What a carboxymuconolactone decarboxylase family protein asks of a small helical binder

The target is a carboxymuconolactone decarboxylase family protein from an Actinomycetota bacterium, and the binder is a minibinder of 63 residues.

Target sequence: MTDHPNLTIGRAAMDAAAPGIPDLIDASIGTLAPNTARRIYEQIWGDVYQDPTLGLRDRTLISIAAATAIGGAETNLTLQTHIALNAGVTPAEIVATIEHVAVVAGFPRTQTALNTVRDVFTQRNVAI

Starting binder sequence: SFFAIGQIAKILASQNEADAEAIERAVKRMLREVDPDDHESRRILEAALREVQKIIREFRARQ

Predicted complex (target, then binder):
């Protein structure tokens, strides 16, 4: 292994949370912007996510809230919703998280996010 | 297990033909490596592969 240990740790952690997704990132983002793919693994999954202060469940809810508030991040929201469900977060908890964002981001962003997570729930055949 | 692959592969493959071909290769590799006893993951990956291959045919038909 000639790479930073966080690269190997991060790629494995992301694959455990969302099986197969690192292979897709490598094939897409990794061809255009290989440094961006490496940073996802090293700095995010291999560094930030390794801090035990927050577990994966809490991190997915924070990420869902942030993606909802920013808007235009529907692909990331789709991925984070799948990761949350894989980690045992319930559909009701995801909906409640998005509804809470309306306090600061308003209903248009919240409605868009609810539509996105509904598509994920439908894909996985789950409901509140 | 592989639940995210279907939606994400479709999104990523829809950008252009080269991306679609790269995504197809990645999904094929995952199918070769998946546990043969994990029937749910195999079914999901096979469905994703069919969708990506359809996207590739659509790109080629437009050229």
């Amino acid at each position: 292994m000639t790479d930073h240990p966080n690269l190997t740790i991060g790629r494995a952690a992301m694959d455990a949370a969302a099986p197969g997704i690192p292979d897709l990132i490598d094939a897409s983002i990794g061809t255009l912007a290989p440094n961006t793919a490496r940073r996802i693994y090293e700095q995010i999954w291999g560094d930030v996510y390794q801090d035990p202060t927050l577990g994966l469940r809490d991190r997915t809810l924070i990420s869902i809230a942030a993606a909802t508030a920013i808007g235009g991040a529907e692909t990331n929201l789709t991925l984070q919703t799948h990761i949350a469900l894989n980690a045992g977060v319930t559909p009701a908890e995801i909906v409640a998280t998005i509804e809470h964002v309306a306090v600061v981001a308003g209903f248009p962003r919240t409605q868009t996010a609810l539509n996105t997570v509904r598509d994920v729930f439908t894909q996985r055949n789950v409901a509140i | 297990s592989f639940f995210a692959i279907g939606q994400i592969a479709k999104i990523l493959a829809s950008q252009n033909e080269a991306d679609a071909e790269a995504i197809e290769r990645a999904v094929k590799r995952m199918l070769r490596e998946v546990d043969p006893d994990d029937h749910e993951s195999r079914r999901i990956l096979e469905a994703a592969l069919r969708e990506v291959q359809k996207i590739i045919r659509e790109f080629r038909a437009r050229q």

Read every effect on binding here as a forecast from modelled structures, not a measurement; the structures are computed too, and whether any of these designs really binds is unknown.

The site poses a mixed chemical problem. Target residues Ile21, Leu24, Ala27, Ile29 and Leu79 offer apolar surface, which favors greasy side chains. Around them lie polar Ser28, Thr75, Thr78, His82, Asn86 and Gln123, and two charged residues, Asp23 and Arg124. Pro19 and Gly20 form a loop at one side. The binder meets this surface with an N-terminal loop and two helices. Each variant below is compared with the parent sequence, meaning the best design so far; a variant predicted to bind better becomes the new parent.

The first variant carries F3M and I5K. In the parent sequence, loop residue Phe3 lies against target Arg124, and Ile5, in helix 1, covers target Gly20 and Leu24. If F3M and I5K are tested together, they are predicted to come out far behind the parent sequence, which stays unchanged. The model finds no reliable placement for this variant, so its contacts cannot be read. Lysine's charge probably suits the apolar surface near Leu24 poorly, though F3M may contribute.

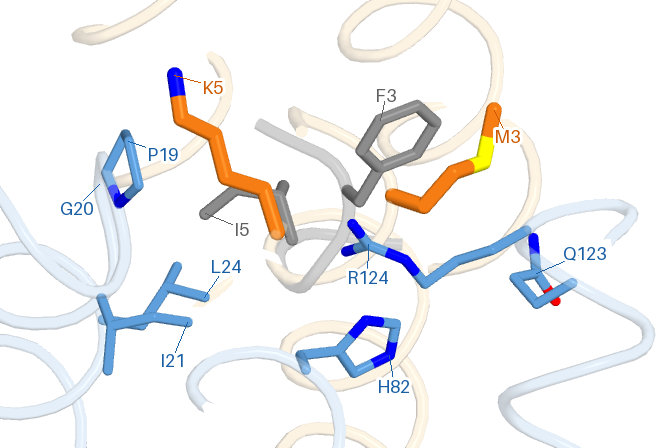
Close-up of F3M and I5K, with old side chains gray, new ones orange, and target residues Pro19, Gly20, Ile21, Leu24, His82, Gln123 and Arg124 blue. These views use one predicted model apiece and draw its polar contacts as dashes; the text follows the consensus of the predictions, so the two can differ.

The next variant combines L12F and M30L. Leu12, in helix 1, touches target Leu24 and Ser28; Met30, in helix 2, touches Gly20 and Leu24. For variant L12F and M30L, predicted affinity is increased relative to the parent sequence, so both mutations are carried forward. Phe12 keeps both of its contacts and adds Ile25, while Leu30 keeps Gly20 and exchanges Leu24 for Asp23. The larger aromatic ring at 12 likely covers more apolar surface, but the pair is not separated.

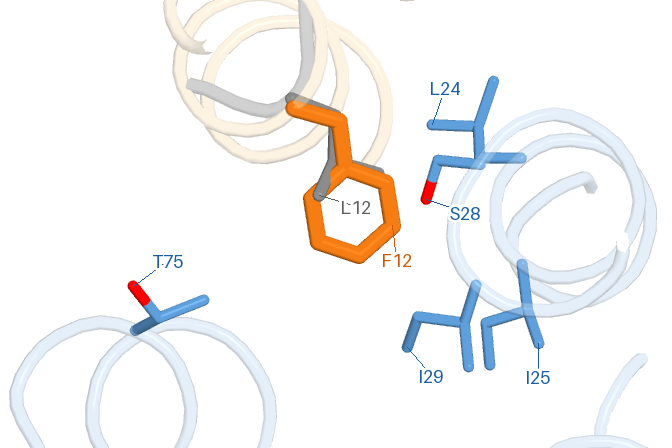
Close-up of L12F, with target residues Leu24, Ile25, Ser28, Ile29 and Thr75.

Now A4I, I8Y and F12I change three helix 1 positions. Ala4 sits on target Ile21 and His82, Ile8 on Ile21, Leu24 and Leu79, and Phe12 on Leu24, Ile25 and Ser28. When A4I, I8Y and F12I are introduced into the parent sequence, predicted binding declines sharply, and the parent stays. Ile4 gains Ala18 and Leu79, but Tyr8 trades Leu79 for Thr75 and Ile12 keeps only Ser28. Binder Gln7 also loses Val120, and Ile11 loses Thr75. The extra bulk at 4 and 8 may push neighboring side chains out of place.

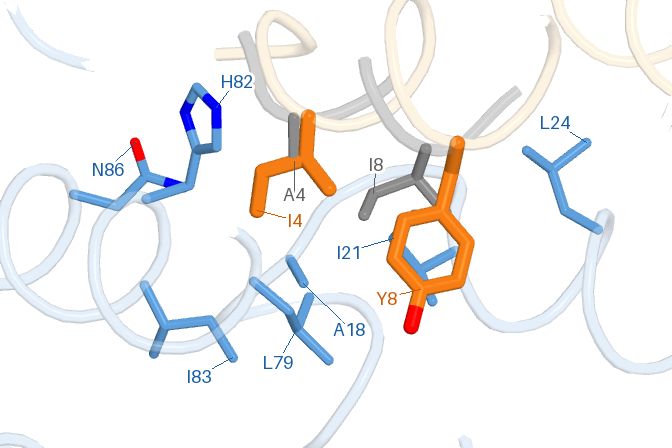
Close-up of A4I and I8Y, with target residues Ala18, Ile21, Leu24, Leu79, His82, Ile83 and Asn86.

The following variant has F2I, F3N and I5F. Loop residue Phe2 rests on target Pro19 and Gly20, Phe3 on Arg124, and Ile5 on Gly20 and Leu24. The model says F2I, F3N and I5F weaken the interface with the target, so the parent is kept. Asn3 and Phe5 hold their old contacts, while Ile2 keeps Pro19 but loses Gly20. Binder Arg29 gains a salt bridge with Asp23, Ile8 reaches Thr78 and Ala9 reaches Leu24, but Gln7 loses Val120 and Leu30 loses Gly20. A likely factor is that isoleucine is smaller than phenylalanine and covers less of the loop.

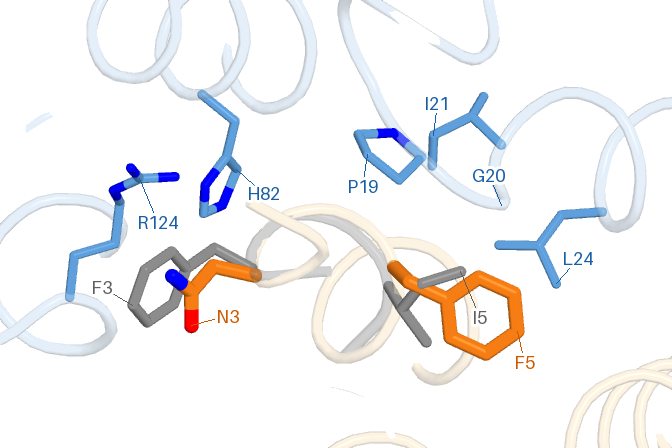
Close-up of F3N and I5F, with target residues Pro19, Gly20, Ile21, Leu24, His82 and Arg124.

F2W, F12L and L30K come next. Phe2 touches target Pro19 and Gly20, Phe12 touches Leu24, Ile25 and Ser28, and Leu30 touches Gly20 and Asp23. Together, F2W, F12L and L30K are a large predicted loss for binding, and the parent stays. Trp2 keeps only Pro19 and Leu12 only Leu24, while Lys30 forms a salt bridge with Asp23. Ser1 gains a backbone hydrogen bond to Asn86, Ile8 reaches Thr78 and Ala9 reaches Leu24; Gln7 loses Val120 and Ala22 loses Ala27. The new polar links probably do not repay the lost apolar contact.

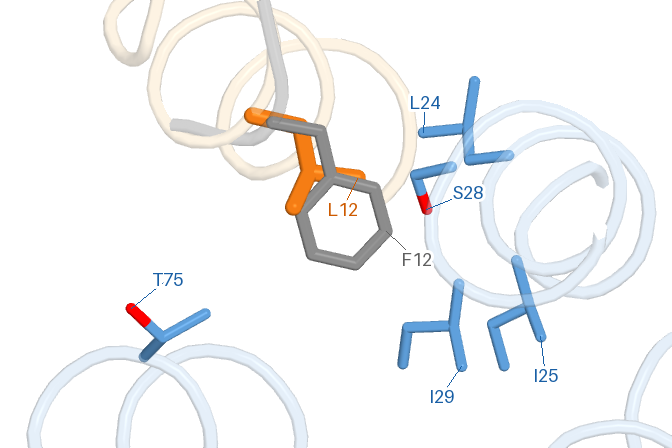
Close-up of F12L, with target residues Leu24, Ile25, Ser28, Ile29 and Thr75.

Another variant brings S1V, A9V and I11S. Ser1, in the loop, grazes target Pro19 and Asn86; Ala9 lightly meets Leu24; Ile11 covers Thr75. S1V, A9V and I11S are predicted to render the binder less potent at binding the target, and the parent is retained. Val1 and Val9 still make only slight contact, and Ser11 hydrogen-bonds to Thr75. Ile8 gains Thr75 and Thr78, and Asp19 gains Ser28, but Phe12 loses Ser28 and Leu30 loses Gly20. Serine's small size may leave position 11 underfilled despite its new bond.

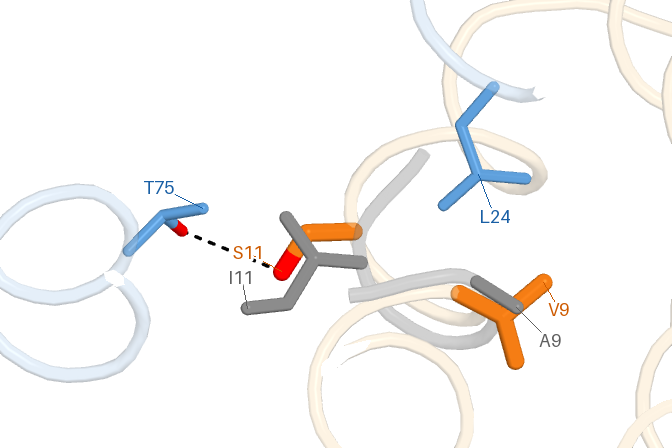
Close-up of A9V and I11S, with target residues Leu24 and Thr75.

Q7V and F12L are paired next. Gln7, in helix 1, touches target Thr78, Val120 and Gln123 and hydrogen-bonds to His82; Phe12 covers Leu24, Ile25 and Ser28. If Q7V and F12L are tested together, they are predicted to come out far behind the parent sequence, which stands. Val7 keeps only Thr78, and Leu12 loses Ile25. Valine's side chain cannot hydrogen-bond, which probably costs binding among these polar target residues, though F12L may share the blame.

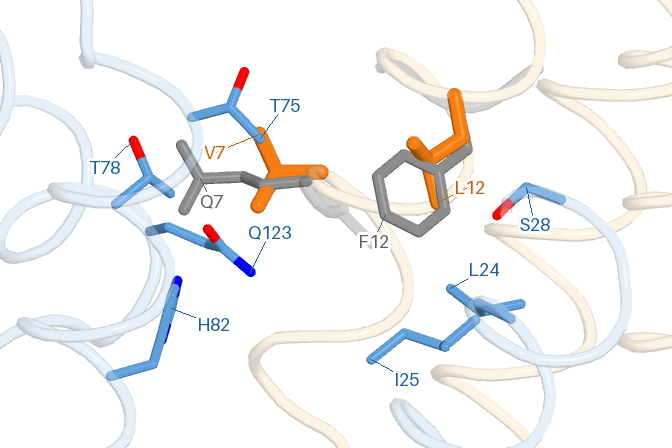
Close-up of Q7V and F12L, with target residues Leu24, Ile25, Ser28, Thr75, Thr78, His82 and Gln123.

The variant after that holds F3H, Q7S and I11F. Phe3 lies on target Arg124, Gln7 has the polar contacts just described, and Ile11 covers Thr75. For variant F3H, Q7S and I11F, predicted affinity is increased relative to the parent sequence, and all three mutations are carried forward. His3 stays on Arg124, Ser7 hydrogen-bonds to Gln123 in place of the older set of contacts, and Phe11 stays on Thr75. The unchanged Phe12 also reaches Ile29. Phe11's larger aromatic surface is a plausible contributor, but the contacts do not single out a cause.

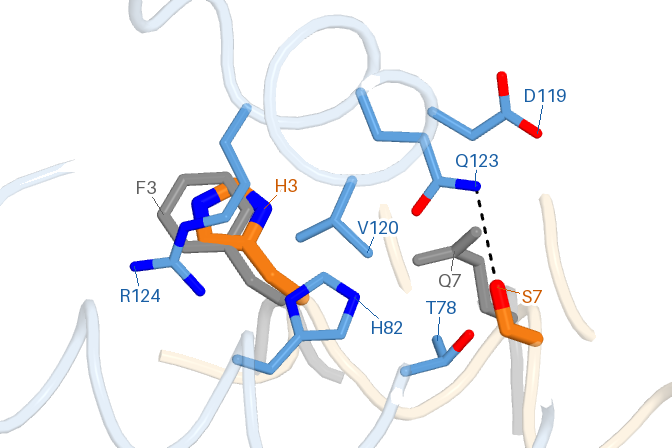
Close-up of F3H and Q7S, with target residues Thr78, His82, Asp119, Val120, Gln123 and Arg124.

F2L and I8S are then tried. Phe2 touches target Pro19 and Gly20, and Ile8 sits against Ile21, Leu24 and Leu79. When F2L and I8S are introduced into the parent sequence, predicted binding declines sharply, and the parent stays. Leu2 loses Gly20, Ser8 has only faint contact with its three former partners, and Ser7 loses its hydrogen bond to Gln123. Small, polar serine is probably a poor match for the apolar trio facing position 8.

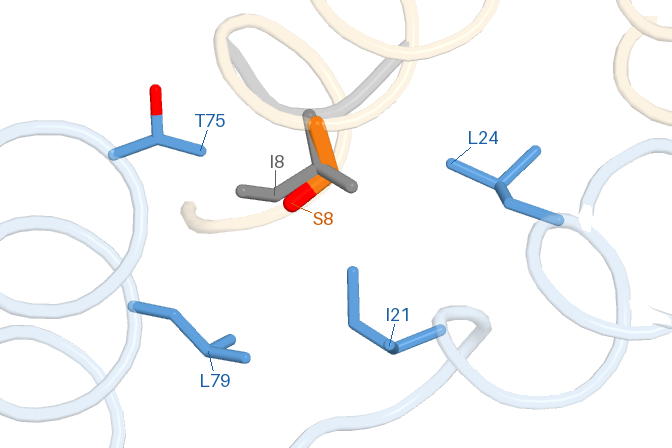
Close-up of I8S, with target residues Ile21, Leu24, Thr75 and Leu79.

G6P, N16S and D19T alter residues with no steady target contact: Gly6 in helix 1, Asn16 in the loop between the helices, and Asp19 in helix 2. The model says G6P, N16S and D19T strengthen the interface with the target, so all three join the parent. Pro6 now brushes Gln123, Ser16 still touches nothing, and Thr19 meets Ser28, while Phe12 loses Ile25. These modest changes explain the predicted gain only in part.

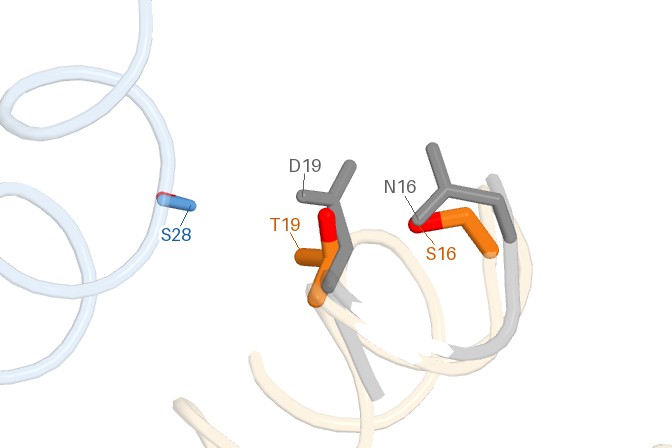
Close-up of N16S and D19T, with target residue Ser28.

Next come I5A, F12L and L30Y. Ile5 now covers target Gly20, Ile21 and Leu24; Phe12 covers Leu24, Ser28 and Ile29; Leu30 covers Gly20 and Asp23. Together, I5A, F12L and L30Y are a large predicted loss for binding, and the parent is unchanged. Ala5 has only slight contact with Pro19, Ile21 and Leu24, and Leu12 loses Ile29. Tyr30 keeps its contacts and adds hydrogen bonds to Asp15 and Asp23. Alanine is probably too small to fill position 5, and the added bonds do not offset the losses.

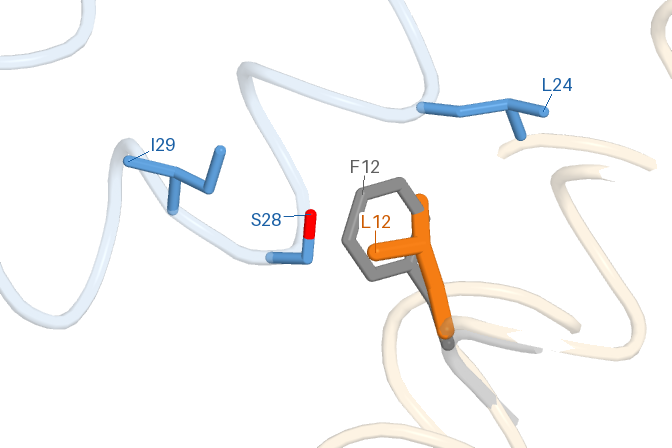
Close-up of F12L, with target residues Leu24, Ser28 and Ile29.

I5S and A9F form the next variant. Ile5 has the three contacts just named, and Ala9 lightly touches target Leu24. I5S and A9F are predicted to render the binder much less potent at binding the target, and the parent stays. No dependable placement emerges, so new contacts cannot be described. Swapping an apolar side chain for a small polar one at 5 is a likely problem, but the bulk of Phe9 could matter as well.

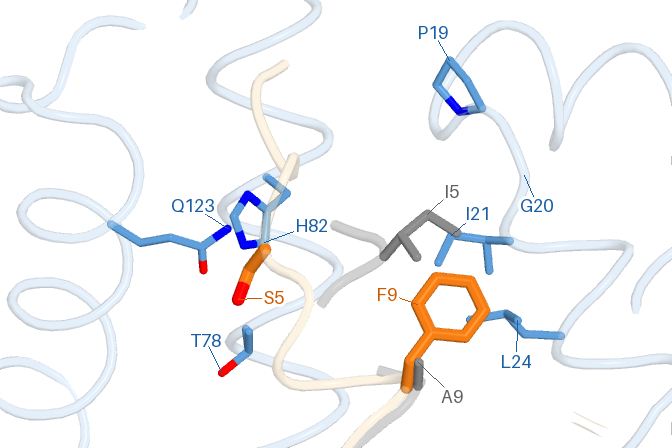
Close-up of I5S and A9F, with the variant laid onto the earlier design's pose and target residues Pro19, Gly20, Ile21, Leu24, Thr78, His82 and Gln123.

S7P and A9P place two prolines in helix 1. Ser7 hydrogen-bonds to target Gln123, and Ala9 lightly touches Leu24. If S7P and A9P are tested together, they are predicted to come out far behind the parent sequence, which is kept. Again the model settles on no trustworthy placement. Proline generally fits poorly inside a helix, so a disturbed helix 1 is a possible cause.

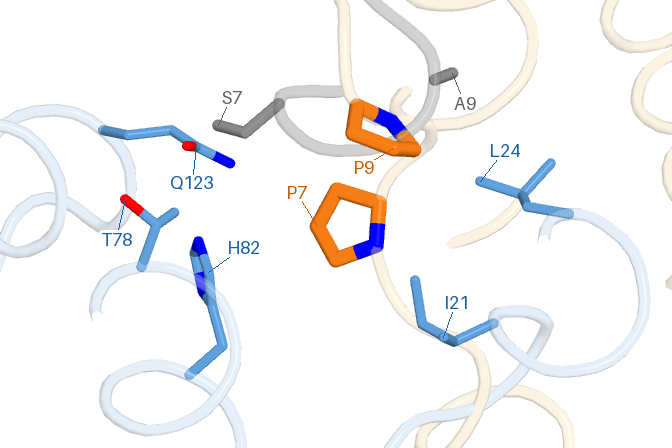
Close-up of S7P and A9P, with the variant laid onto the earlier design's pose and target residues Ile21, Leu24, Thr78, His82 and Gln123.

I8V, F11H and V27S follow. Ile8 covers target Ile21, Leu24 and Leu79, Phe11 covers Thr75, and Val27, in helix 2, grazes Leu24. For variant I8V, F11H and V27S, predicted affinity is decreased relative to the parent sequence, which stays. Val8 and Ser27 keep their partners, and His11 adds a hydrogen bond to Thr75. Pro6 firms up on Gln123, Ser7 hydrogen-bonds to His82, and Phe12 regains Ile25. The contacts therefore do not explain the decline.

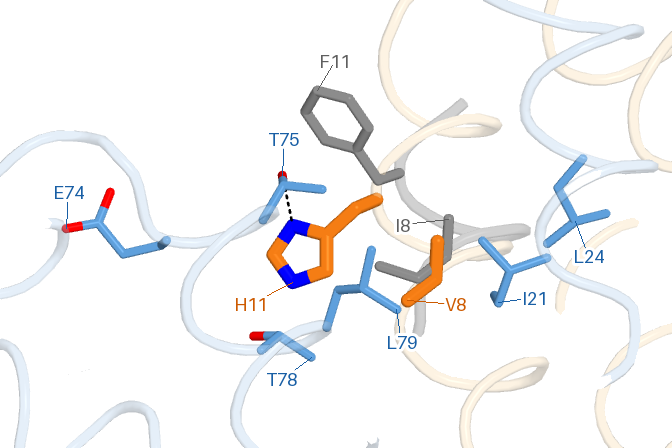
Close-up of I8V and F11H, with target residues Ile21, Leu24, Glu74, Thr75, Thr78 and Leu79.

Another variant contains S1Q, F12I and I23R. Ser1 grazes target Pro19 and Asn86, Phe12 covers Leu24, Ser28 and Ile29, and Ile23, in helix 2, sits on Leu24. When S1Q, F12I and I23R are introduced into the parent sequence, predicted binding declines sharply, and the parent stands. The variant has no reliable modelled placement. Arginine's charge is probably unwelcome beside apolar Leu24, though F12I may add to the damage.

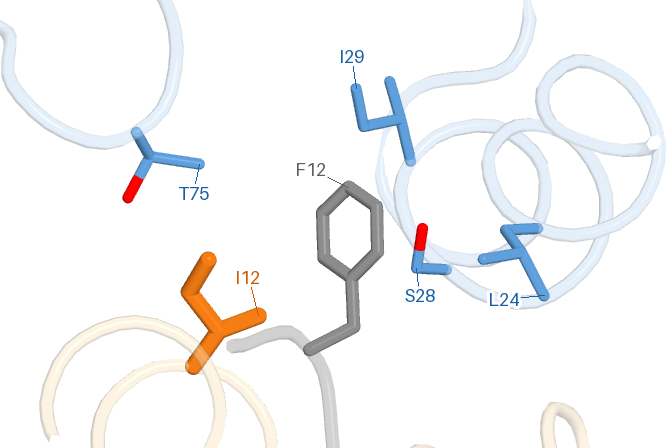
Close-up of F12I, with the variant laid onto the earlier design's pose and target residues Leu24, Ser28, Ile29 and Thr75.

S1Y and F12D are tested together. Ser1 and Phe12 start with the contacts just given. The model says S1Y and F12D greatly weaken the interface with the target, so the parent remains. Tyr1 settles on Pro19, while Asp12 touches and hydrogen-bonds to Ser28 but loses Leu24 and Ile29. A small, charged side chain likely suits this apolar surface badly, even with a polar partner nearby.

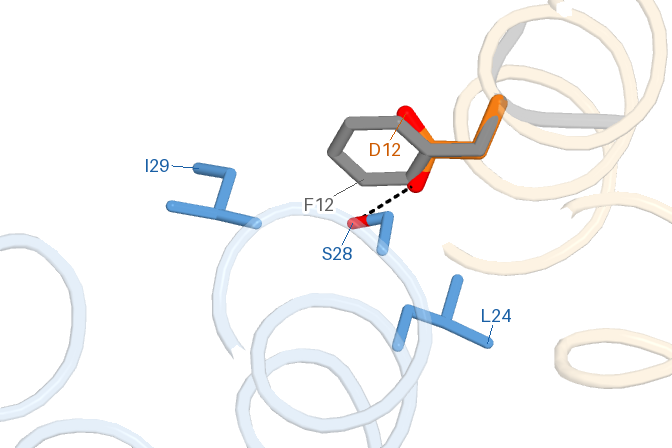
Close-up of F12D, with target residues Leu24, Ser28 and Ile29.

S7P, F11I and F12I come together next. Ser7 hydrogen-bonds to target Gln123, Phe11 covers Thr75, and Phe12 covers Leu24, Ser28 and Ile29. Together, S7P, F11I and F12I are a predicted loss for binding, and the parent is retained. Pro7 touches Thr78 and Gln123 without the hydrogen bond, and Ile11 stays on Thr75. Ile12 only skims Leu24 and Ser28, and Thr19 loses Ser28. Replacing two aromatic rings with smaller side chains probably reduces coverage.

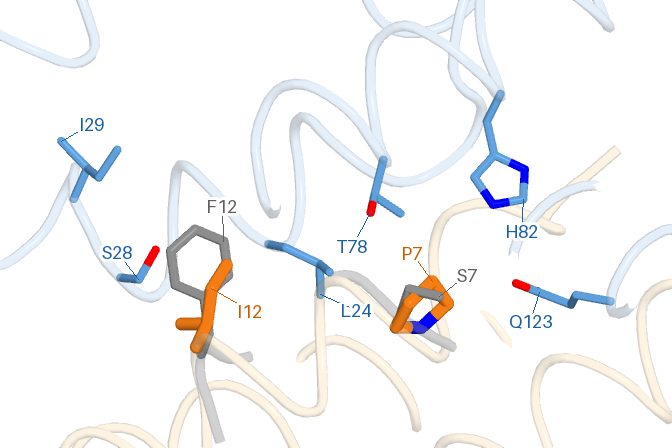
Close-up of S7P and F12I, with target residues Leu24, Ser28, Ile29, Thr78, His82 and Gln123.

H3D, F12L and I23V make up another variant. His3 touches target Arg124, and its backbone hydrogen-bonds to Gln123; Phe12 covers Leu24, Ser28 and Ile29; Ile23 sits on Leu24. H3D, F12L and I23V are predicted to render the binder less potent at binding the target, and the parent stays. Asp3 gains a salt bridge with Arg124, and its backbone hydrogen-bonds to both His82 and Gln123. Leu12 loses Ile29, and Val23 has only light contact with Leu24 and Ala27. The smaller apolar side chains at 12 and 23 may outweigh the new charge pairing.

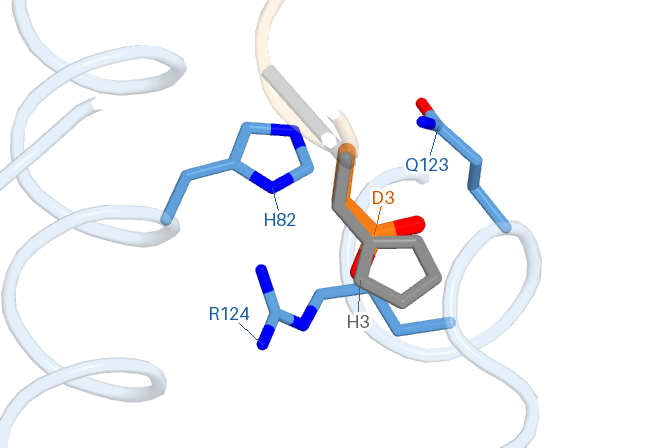
Close-up of H3D, with target residues His82, Gln123 and Arg124.

The overall best design is therefore the parent that combines L12F and M30L, then F3H, Q7S and I11F, then G6P, N16S and D19T. Its predicted binding is far better than that of the starting design, and its modelled interface is confident.

Final binder sequence: SFHAIPSIAKFFASQSEATAEAIERAVKRLLREVDPDDHESRRILEAALREVQKIIREFRARQ

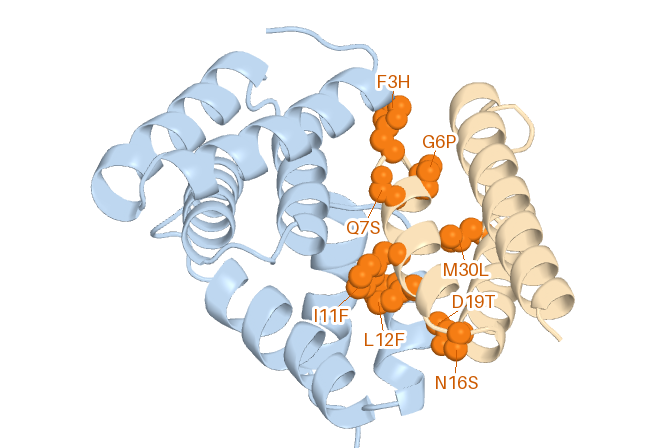
The whole final complex, with the target pale blue, the binder pale orange, and the side chains that differ from the start shown as orange spheres.

What does this target want from a binder? No mutation is tested alone, so each lesson is a tendency, not a proven cause. The predictions favor an apolar core on helix 1. Position 12 favors phenylalanine against Leu24, Ser28 and Ile29; leucine, isoleucine and aspartate there all appear in weaker variants. Positions 5 and 8 favor isoleucine. At 5, lysine, alanine and serine accompany large losses, and phenylalanine a lesser one; at 8, tyrosine and serine accompany large losses, and valine a lesser one. Position 11 favors phenylalanine on Thr75 over isoleucine, serine or histidine.

At the edges, phenylalanine at 2 covers both Pro19 and Gly20, while isoleucine, leucine and tryptophan each lose Gly20. Position 3 favors histidine near Arg124, and position 7 a small polar serine near Gln123. On helix 2, the predictions favor isoleucine at 23 and leucine at 30, with threonine at 19 a possible help. They advise against charge facing Leu24, against bulk or proline at position 9, and against trading apolar coverage for a lone hydrogen bond or salt bridge.